A nanobody against a protostome CAP-Gly domain

A glutamate in a loop of the target, a CAP-Gly domain-containing protein from Protostomia, sits amid a cluster of polar nanobody side chains. The site around it combines a hydrophobic patch with several lysines. Nothing here is measured: all structures and effects on binding come from computational prediction.

The target sequence is: MSGQGSKAGTLKYRGTTEFAPGDWCGVELDEPVGKNDGSVEGVRYFKCEPKFGLFAPAHKLSKSPSSRRPSTMSDPPAAWICP

The starting nanobody is: EVQLVESGGGLVQPGGSLRLSCAASGRTASLYIMAWFRQAPGQEREFVAGISRSERRILYADSVRGRFTNSRDNSKNTLYLQMNSLRAEDTAVYYCAADDEAGNSSDFSPSDFEYWGQGTLVTVSS

Predicted complex (target, then binder):
Amino acid sequence: MSGQGSKAGTLKYRGTTEFAPGDWCGVELDEPVGKNDGSVEGVRYFKCEPKFGLFAPAHKLSKSPSSRRPSTMSDPPAAWICP
Amino acid sequence: EVQLVESGGGLVQPGGSLRLSCAASGRTASLYIMAWFRQAPGQEREFVAGISRSERRILYADSVRGRFTNSRDNSKNTLYLQMNSLRAEDTAVYYCAADDEAGNSSDFSPSDFEYWGQGTLVTVSS
Repeated sequence: MSGQGSKAGTLKYRGTTEFAPGDWCGVELDEPVGKNDGSVEGVRYFKCEPKFGLFAPAHKLSKSPSSRRPSTMSDPPAAWICP
Repeated sequence: EVQLVESGGGLVQPGGSLRLSCAASGRTASLYIMAWFRQAPGQEREFVAGISRSERRILYADSVRGRFTNSRDNSKNTLYLQMNSLRAEDTAVYYCAADDEAGNSSDFSPSDFEYWGQGTLVTVSS
């Protein structure tokens, strides 16, 4: 089994979608290895640069331990790992 | 996990028709994109057709556009390829592929797909 780099990024959307049934997560990836810009089939769920967005079923994503929230920040990003 | 099993391959004359099926089983509800690839001897595996789960995105390689029809039946978790006006150059092993990552890509390579069937042989010969 090869060690492969995870696709890591920030969760931007969680919920149902119009493109498929089920519980989906939308992630803005740290690298341009995604498949969208936050929209899929003409429906926008979040916004990011092209190829930085990824939608995957919620069960395939895991949340890495995140650093504690800064006291002066608005909503800090959550780190998510795709297998 | 997900398993894909193709069927419907065989020997057919030029100008003939053939319908391929790909049955998906396992955790299939989240398969966003399903596609057909093909590989002739000595060639790289090439994209033939793809279809999103909503069926609003249907994509074809230029070499098959107008002759092949890609469709899916989500209630049966089955992907179909209707191949008409077959030519000798359509001879290949045809593979079903699937992936659960959703996007807007208009071109595909084998690396875009996590799940693969074992293939079904289509031979177009007089």

Both chains are numbered sequentially, without an antibody numbering scheme. On the target, that glutamate is E41; F19, A20, P21, W24 and P57 offer nonpolar surface, and K7, K35 and K60 carry positive charge. Each design is compared with the template, the best sequence so far, which is initially the starting nanobody.

The first design combines R56->N in CDR2 with G103->Y in CDR3. R56 forms a salt bridge with target E41 and a hydrogen bond to the target's E18 backbone, while G103 grazes target K35, N36 and V40. The pair is predicted to destabilize the complex severely. No reliable binding position emerges. Asparagine lacks arginine's reach and charge, and tyrosine may crowd the target loop, so either could be responsible.

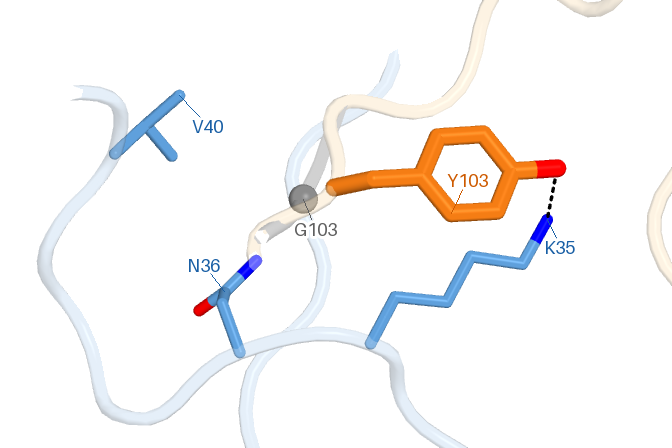
G103->Y beside target K35, N36 and V40, with the old residue in gray, the new one in orange and the target's residues in blue. Here and below, any dashes link polar atoms that lie close in one sampled model; the text goes by what most predictions agree on, which may be fewer bonds.

Next come R57->Y and D100->N. In CDR2, R57 rests against target E41; in CDR3, D100 lies on target P57 and K60 and pairs with the lysine's charge. The predicted effect is negative. Both replacements keep their packing, but the salt bridge disappears. Losing that bridge, or the positive charge beside E41, may explain the decline.

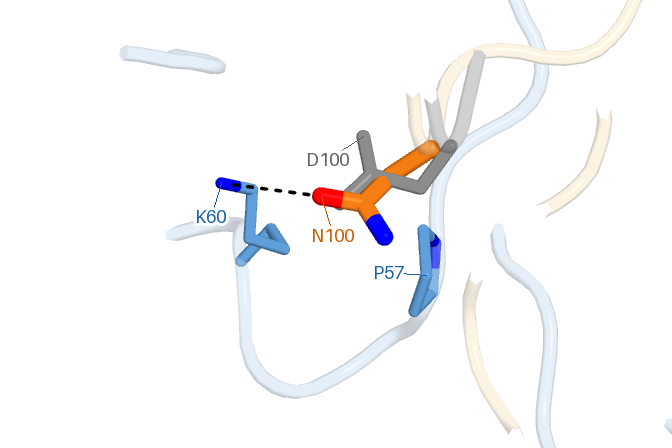
D100->N with target P57 and K60.

Another design carries R57->K, E101->Q and E114->D. R57 leans on target E41. In CDR3, E101 forms salt bridges with target K7 and K35 and lies against K35 and L54, while E114 pairs with target K60. This is expected to be a much weaker binder. Q101 retains the packing without the bridges, K57 and D114 scarcely reach their partners, and binder R56 loses its bond to target E18. These conservative substitutions together remove much charge pairing, which suggests that side-chain length matters alongside charge.

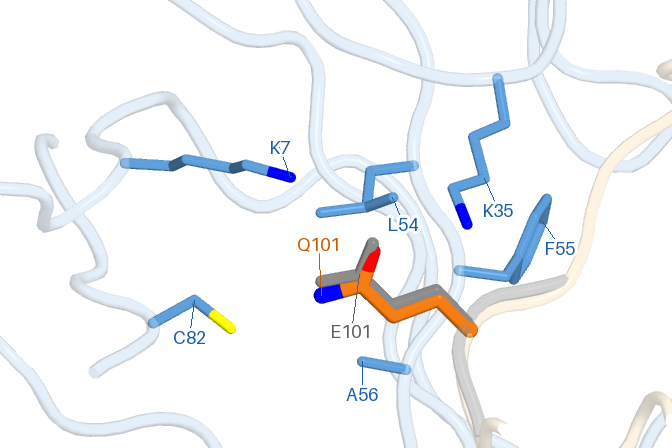
E101->Q among target K7, K35, L54, F55 and A56.

S30->A, R53->W and D100->T touch all three CDRs. S30 contacts target P57, R53 lies over target A20 and P21, and D100 meets target P57 and K60, with a salt bridge to the latter. The modelled interface improves, and this design becomes the template. A30 reaches target W24 as well as P57, W53 covers A20 and P21, and T100 keeps its packing without the bridge; binder S54 slips off target F19. Less polar side chains plausibly suit these nonpolar surfaces, although no single mutation can be credited. The salt bridge at position 100 is evidently dispensable in this combination.

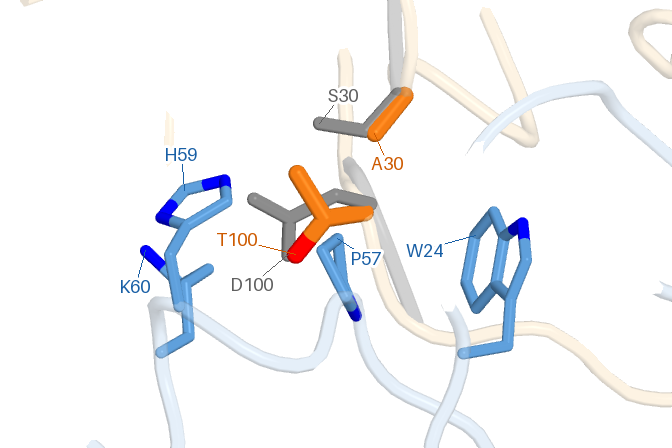
D100->T and S30->A near target W24, P57, H59 and K60.

On this template, Y32->T in CDR1 is paired with A102->S in CDR3. Y32 lies against target F19, V40 and E41 and hydrogen bonds to E41. A102 touches target F19, and its backbone bonds to target N36 and the F55 backbone. The mutations are predicted to diminish binding sharply. T32 contacts F19 and W24 but leaves V40 and E41, and S102 loses both backbone bonds. Binder N104 also loses its backbone bond to target K35, suggesting that CDR3 has shifted out of place.

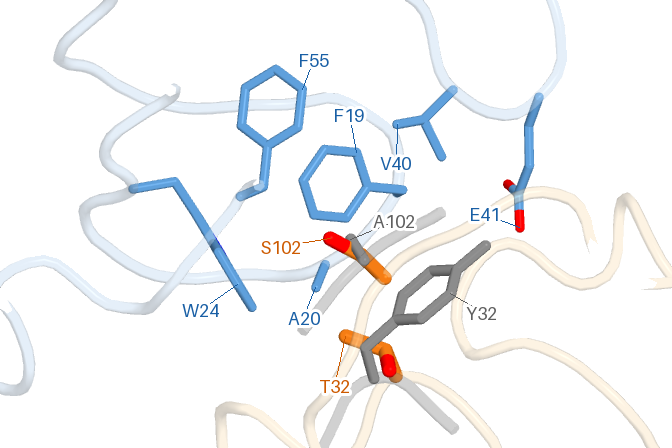
A102->S and Y32->T with target F19, W24, V40, E41 and F55.

A102->G and D112->Q both lie in CDR3. A102 sets its methyl group against target F19, and the D112 backbone bonds to target K35. The predicted effect is strongly negative. G102 preserves the backbone bonds to N36 and F55 but no longer contacts F19, and Q112 only brushes K35. The methyl may fill a small hydrophobic space, though added loop flexibility or the change at 112 could also contribute.

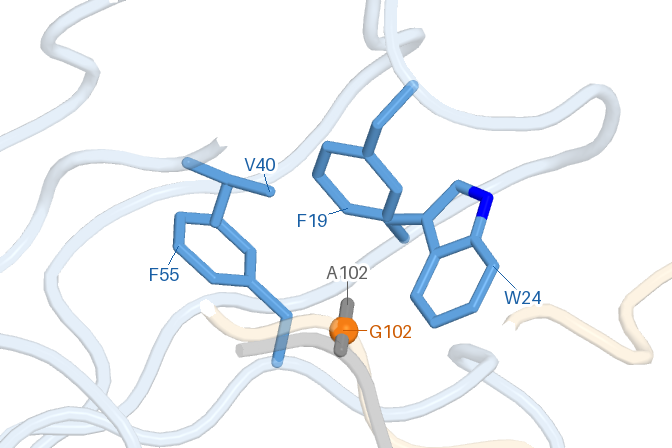
A102->G beside target F19, W24, V40 and F55.

The following design has S54->P in CDR2 and Y115->F in CDR3. S54 hydrogen bonds to target E41, whereas Y115 makes only glancing contact with target K60. A large loss of binding is predicted, and the nanobody cannot be placed with confidence. Each mutation removes a hydroxyl, and proline also constrains the backbone, which may disrupt the polar cluster around E41.

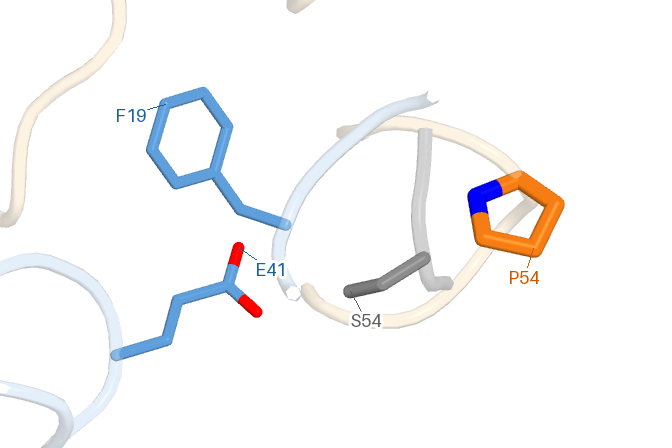
S54->P near target F19 and E41.

A30->S restores the original CDR1 residue, alongside N104->S in CDR3. A30 touches target W24 and P57, and N104 bonds to the target backbone at K35, S39 and E41. Predicted binding is essentially unchanged, and the template stays. S30 gives up W24, while S104 keeps the bonds to K35 and S39 but not E41. Unless the mutations offset each other, neither lost contact seems to contribute much.

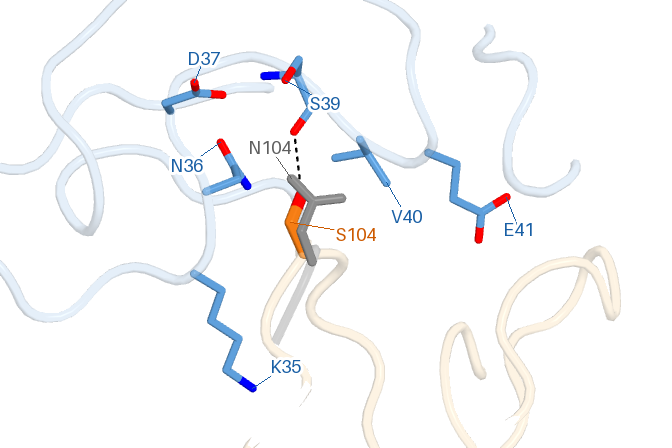
N104->S along target K35, N36, D37, S39, V40 and E41.

R27->N and A30->P both fall in CDR1, where R27 lies against and hydrogen bonds to target H59, and A30 contacts target W24 and P57. Together they are predicted to stabilize the complex, and both pass into the template. N27 has no lasting target contact, but binder T28 takes over the bond to H59, binder A29 settles on P57, and P30 moves onto target A20 and P21. Binder T100 also gains a hydrogen bond to target K60. The loop appears to adopt a better-fitting shape, perhaps stiffened by proline.

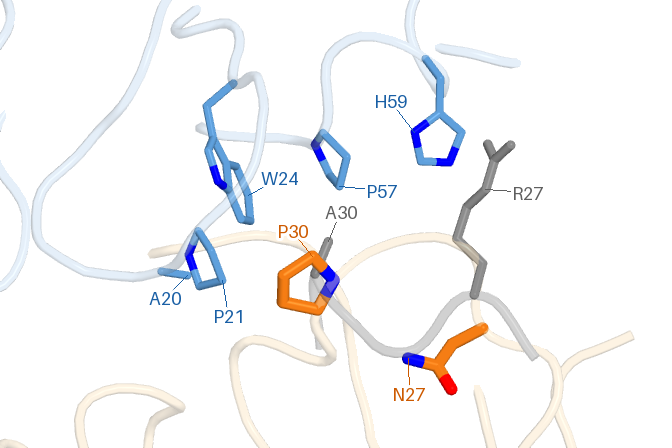
A30->P and R27->N with target A20, P21, W24, P57 and H59.

The next design introduces P30->L, W53->Y and G103->H. P30 and W53 share target A20 and P21, and G103 skims target K35, N36 and V40. The modelled interface deteriorates markedly. Y53 keeps the same partners and H103 contacts K35, but L30 turns to target P57 and H59, and binder T28 and A29 lose their hold on those residues. Undoing the CDR1 arrangement is one likely cost; bulk at 103 may be another.

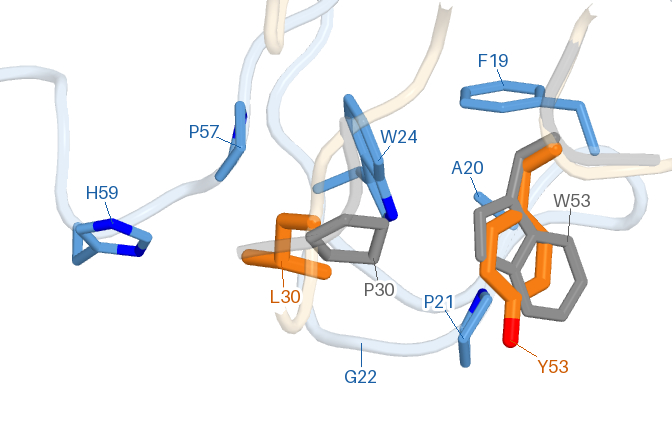
P30->L and W53->Y near target F19, A20, P21, W24, P57 and H59.

Y32->K and R57->D alter two neighbours of target E41. Y32 hydrogen bonds to it and contacts target F19, and R57 rests against it. The result is expected to be a far weaker binder, with no dependable bound arrangement. Lysine cannot reproduce an aromatic face against F19, and aspartate probably repels E41.

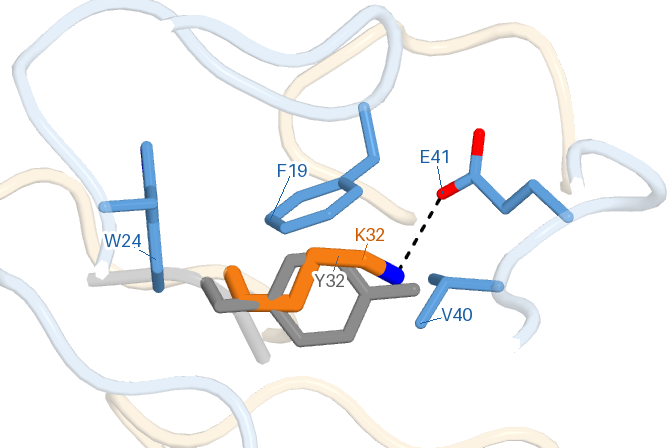
Y32->K beside target F19, W24, V40 and E41.

P30->G, S52->R and G103->N are then combined. P30 covers target A20 and P21, S52 in CDR2 hydrogen bonds to target E41, and G103 lightly touches the target loop around K35. These changes are predicted to destabilize the complex greatly. N103 contacts K35, but G30 makes little contact and R52 hardly meets E41, despite its complementary charge. Binder T28 and A29 lose their template contacts, and R56 its bond to target E18. Arginine may be too long for a place that serine fits, and glycine may loosen CDR1.

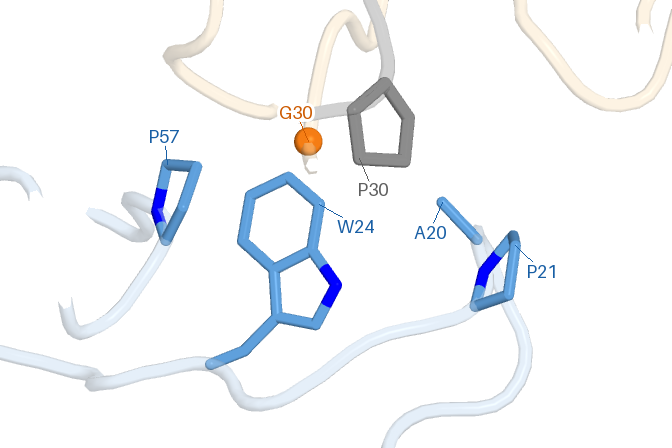
P30->G with target A20, P21, W24 and P57.

A further design contains W53->D, A102->L and E114->Q. W53 lies on target A20 and P21, A102 nestles against target F19 and V40, and E114 pairs with target K60. Predicted binding falls steeply, and no convincing complex is obtained. Aspartate puts charge on a nonpolar surface, leucine may overfill the alanine's space, and glutamine forfeits a salt bridge; their effects cannot be separated.

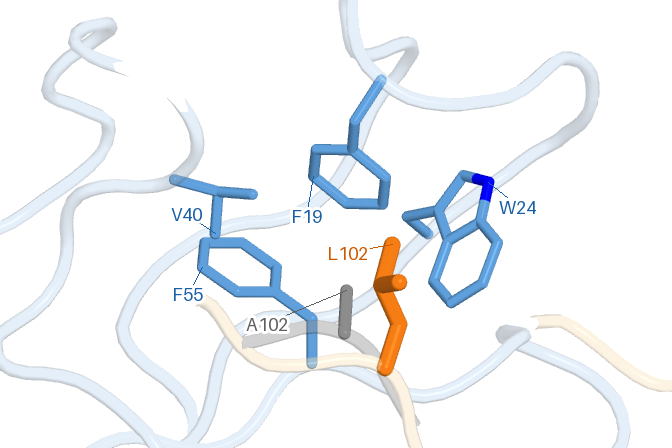
A102->L among target F19, W24, V40 and F55.

In another, P30->T and Y32->K accompany T100->V. P30 contacts target A20 and P21, Y32 spans target F19 and E41, and T100 touches target P57 while hydrogen bonding to K60. The predicted effect is heavily negative, and the nanobody's position is uncertain. Valine cannot make threonine's hydrogen bond, but the recurrence of this outcome with K32 casts particular suspicion on losing the tyrosine.

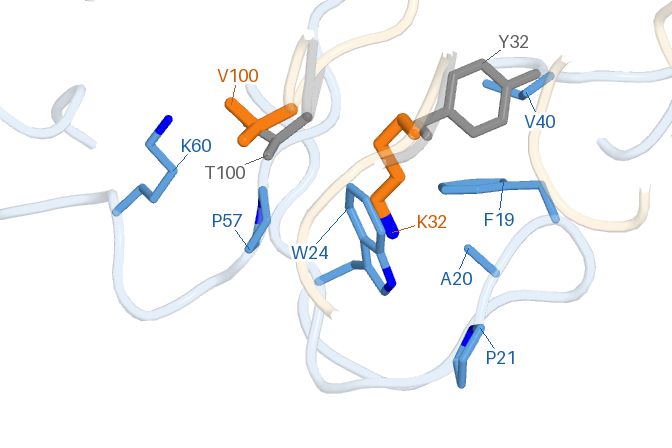
Y32->K and T100->V laid onto the template's pose, with target F19, W24, V40, P57 and K60.

R57->Y returns with N104->T and D112->Y. R57 adjoins target E41, N104 bonds to the target backbone at K35, S39 and E41, and the D112 backbone bonds to K35. The combination is predicted to diminish binding. Y57 still contacts E41, and Y112 adds packing on K35 and a hydrogen bond to target K51. T104 touches E41 but keeps only the backbone bond to K35. Both designs with Y57 decline, consistent with a preference for positive charge there, though the lost bonds at 104 may also count.

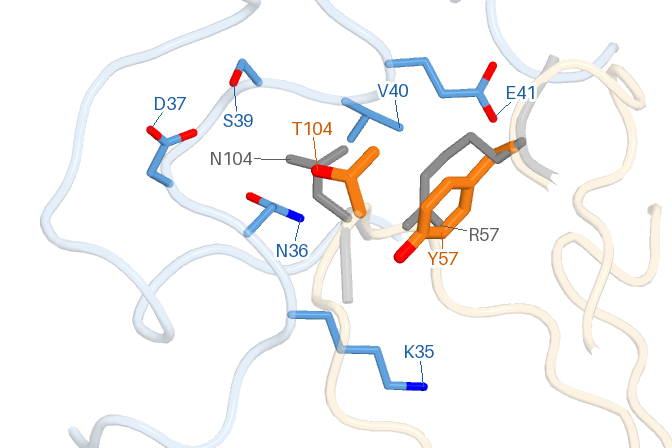
N104->T and R57->Y along target K35, N36, D37, S39, V40 and E41.

S54->T is tested with G103->E. S54 hydrogen bonds to target E41, and G103 sits at the edge of contact with target K35, N36 and V40. The modelled interface deteriorates substantially. T54 keeps its bond and adds packing on F19 and E41, and E103 contacts K35, while binder R56 loses its bond to target E18. The contacts alone hardly explain so large a drop. Every design replacing G103 fares poorly, hinting that the loop needs glycine, although that mutation never occurs alone.

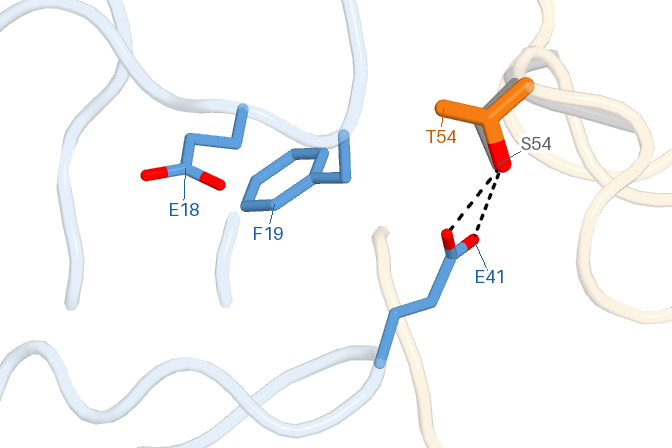
S54->T with target E18, F19 and E41.

The best design overall carries R27->N, S30->P, R53->W and D100->T. It is expected to be a stronger binder than the starting nanobody, and its interface is predicted with moderate confidence.

Its sequence is: EVQLVESGGGLVQPGGSLRLSCAASGNTAPLYIMAWFRQAPGQEREFVAGISWSERRILYADSVRGRFTNSRDNSKNTLYLQMNSLRAEDTAVYYCAADTEAGNSSDFSPSDFEYWGQGTLVTVSS

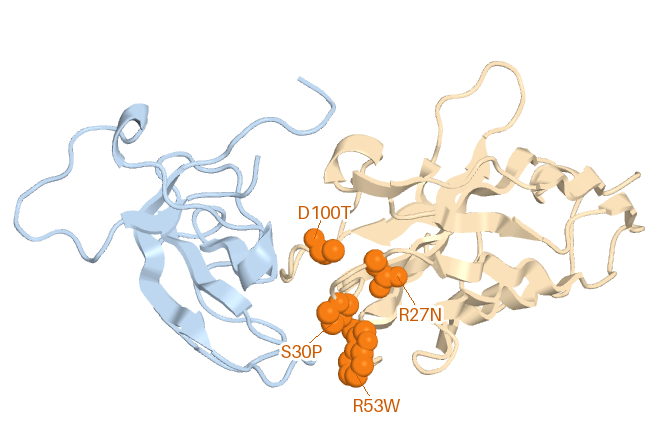
The final complex, with the target in pale blue, the nanobody in pale orange and side chains that differ from the start as orange spheres.

The predictions favor a binder that surrounds target E41 with small hydroxyl side chains at 52 and 54 and arginines at 56 and 57, while Y32 links that glutamate to target F19. They favor nonpolar rings, P30 and W53, over target A20 and P21, with binder T28 and A29 meeting target H59 and P57. In CDR3, the preferred pattern has acidic D99, E101 and E114 facing the target's lysines, threonine at 100, alanine at 102 against F19, and glycine at 103; serine appears tolerable at 104. Because mutations come in groups, these individual preferences remain inferences. On that evidence, the changes to avoid are removing Y32, neutralizing or shortening the CDR3 glutamates, placing negative charge beside E41, and altering the size of the small residues at 102 and 103.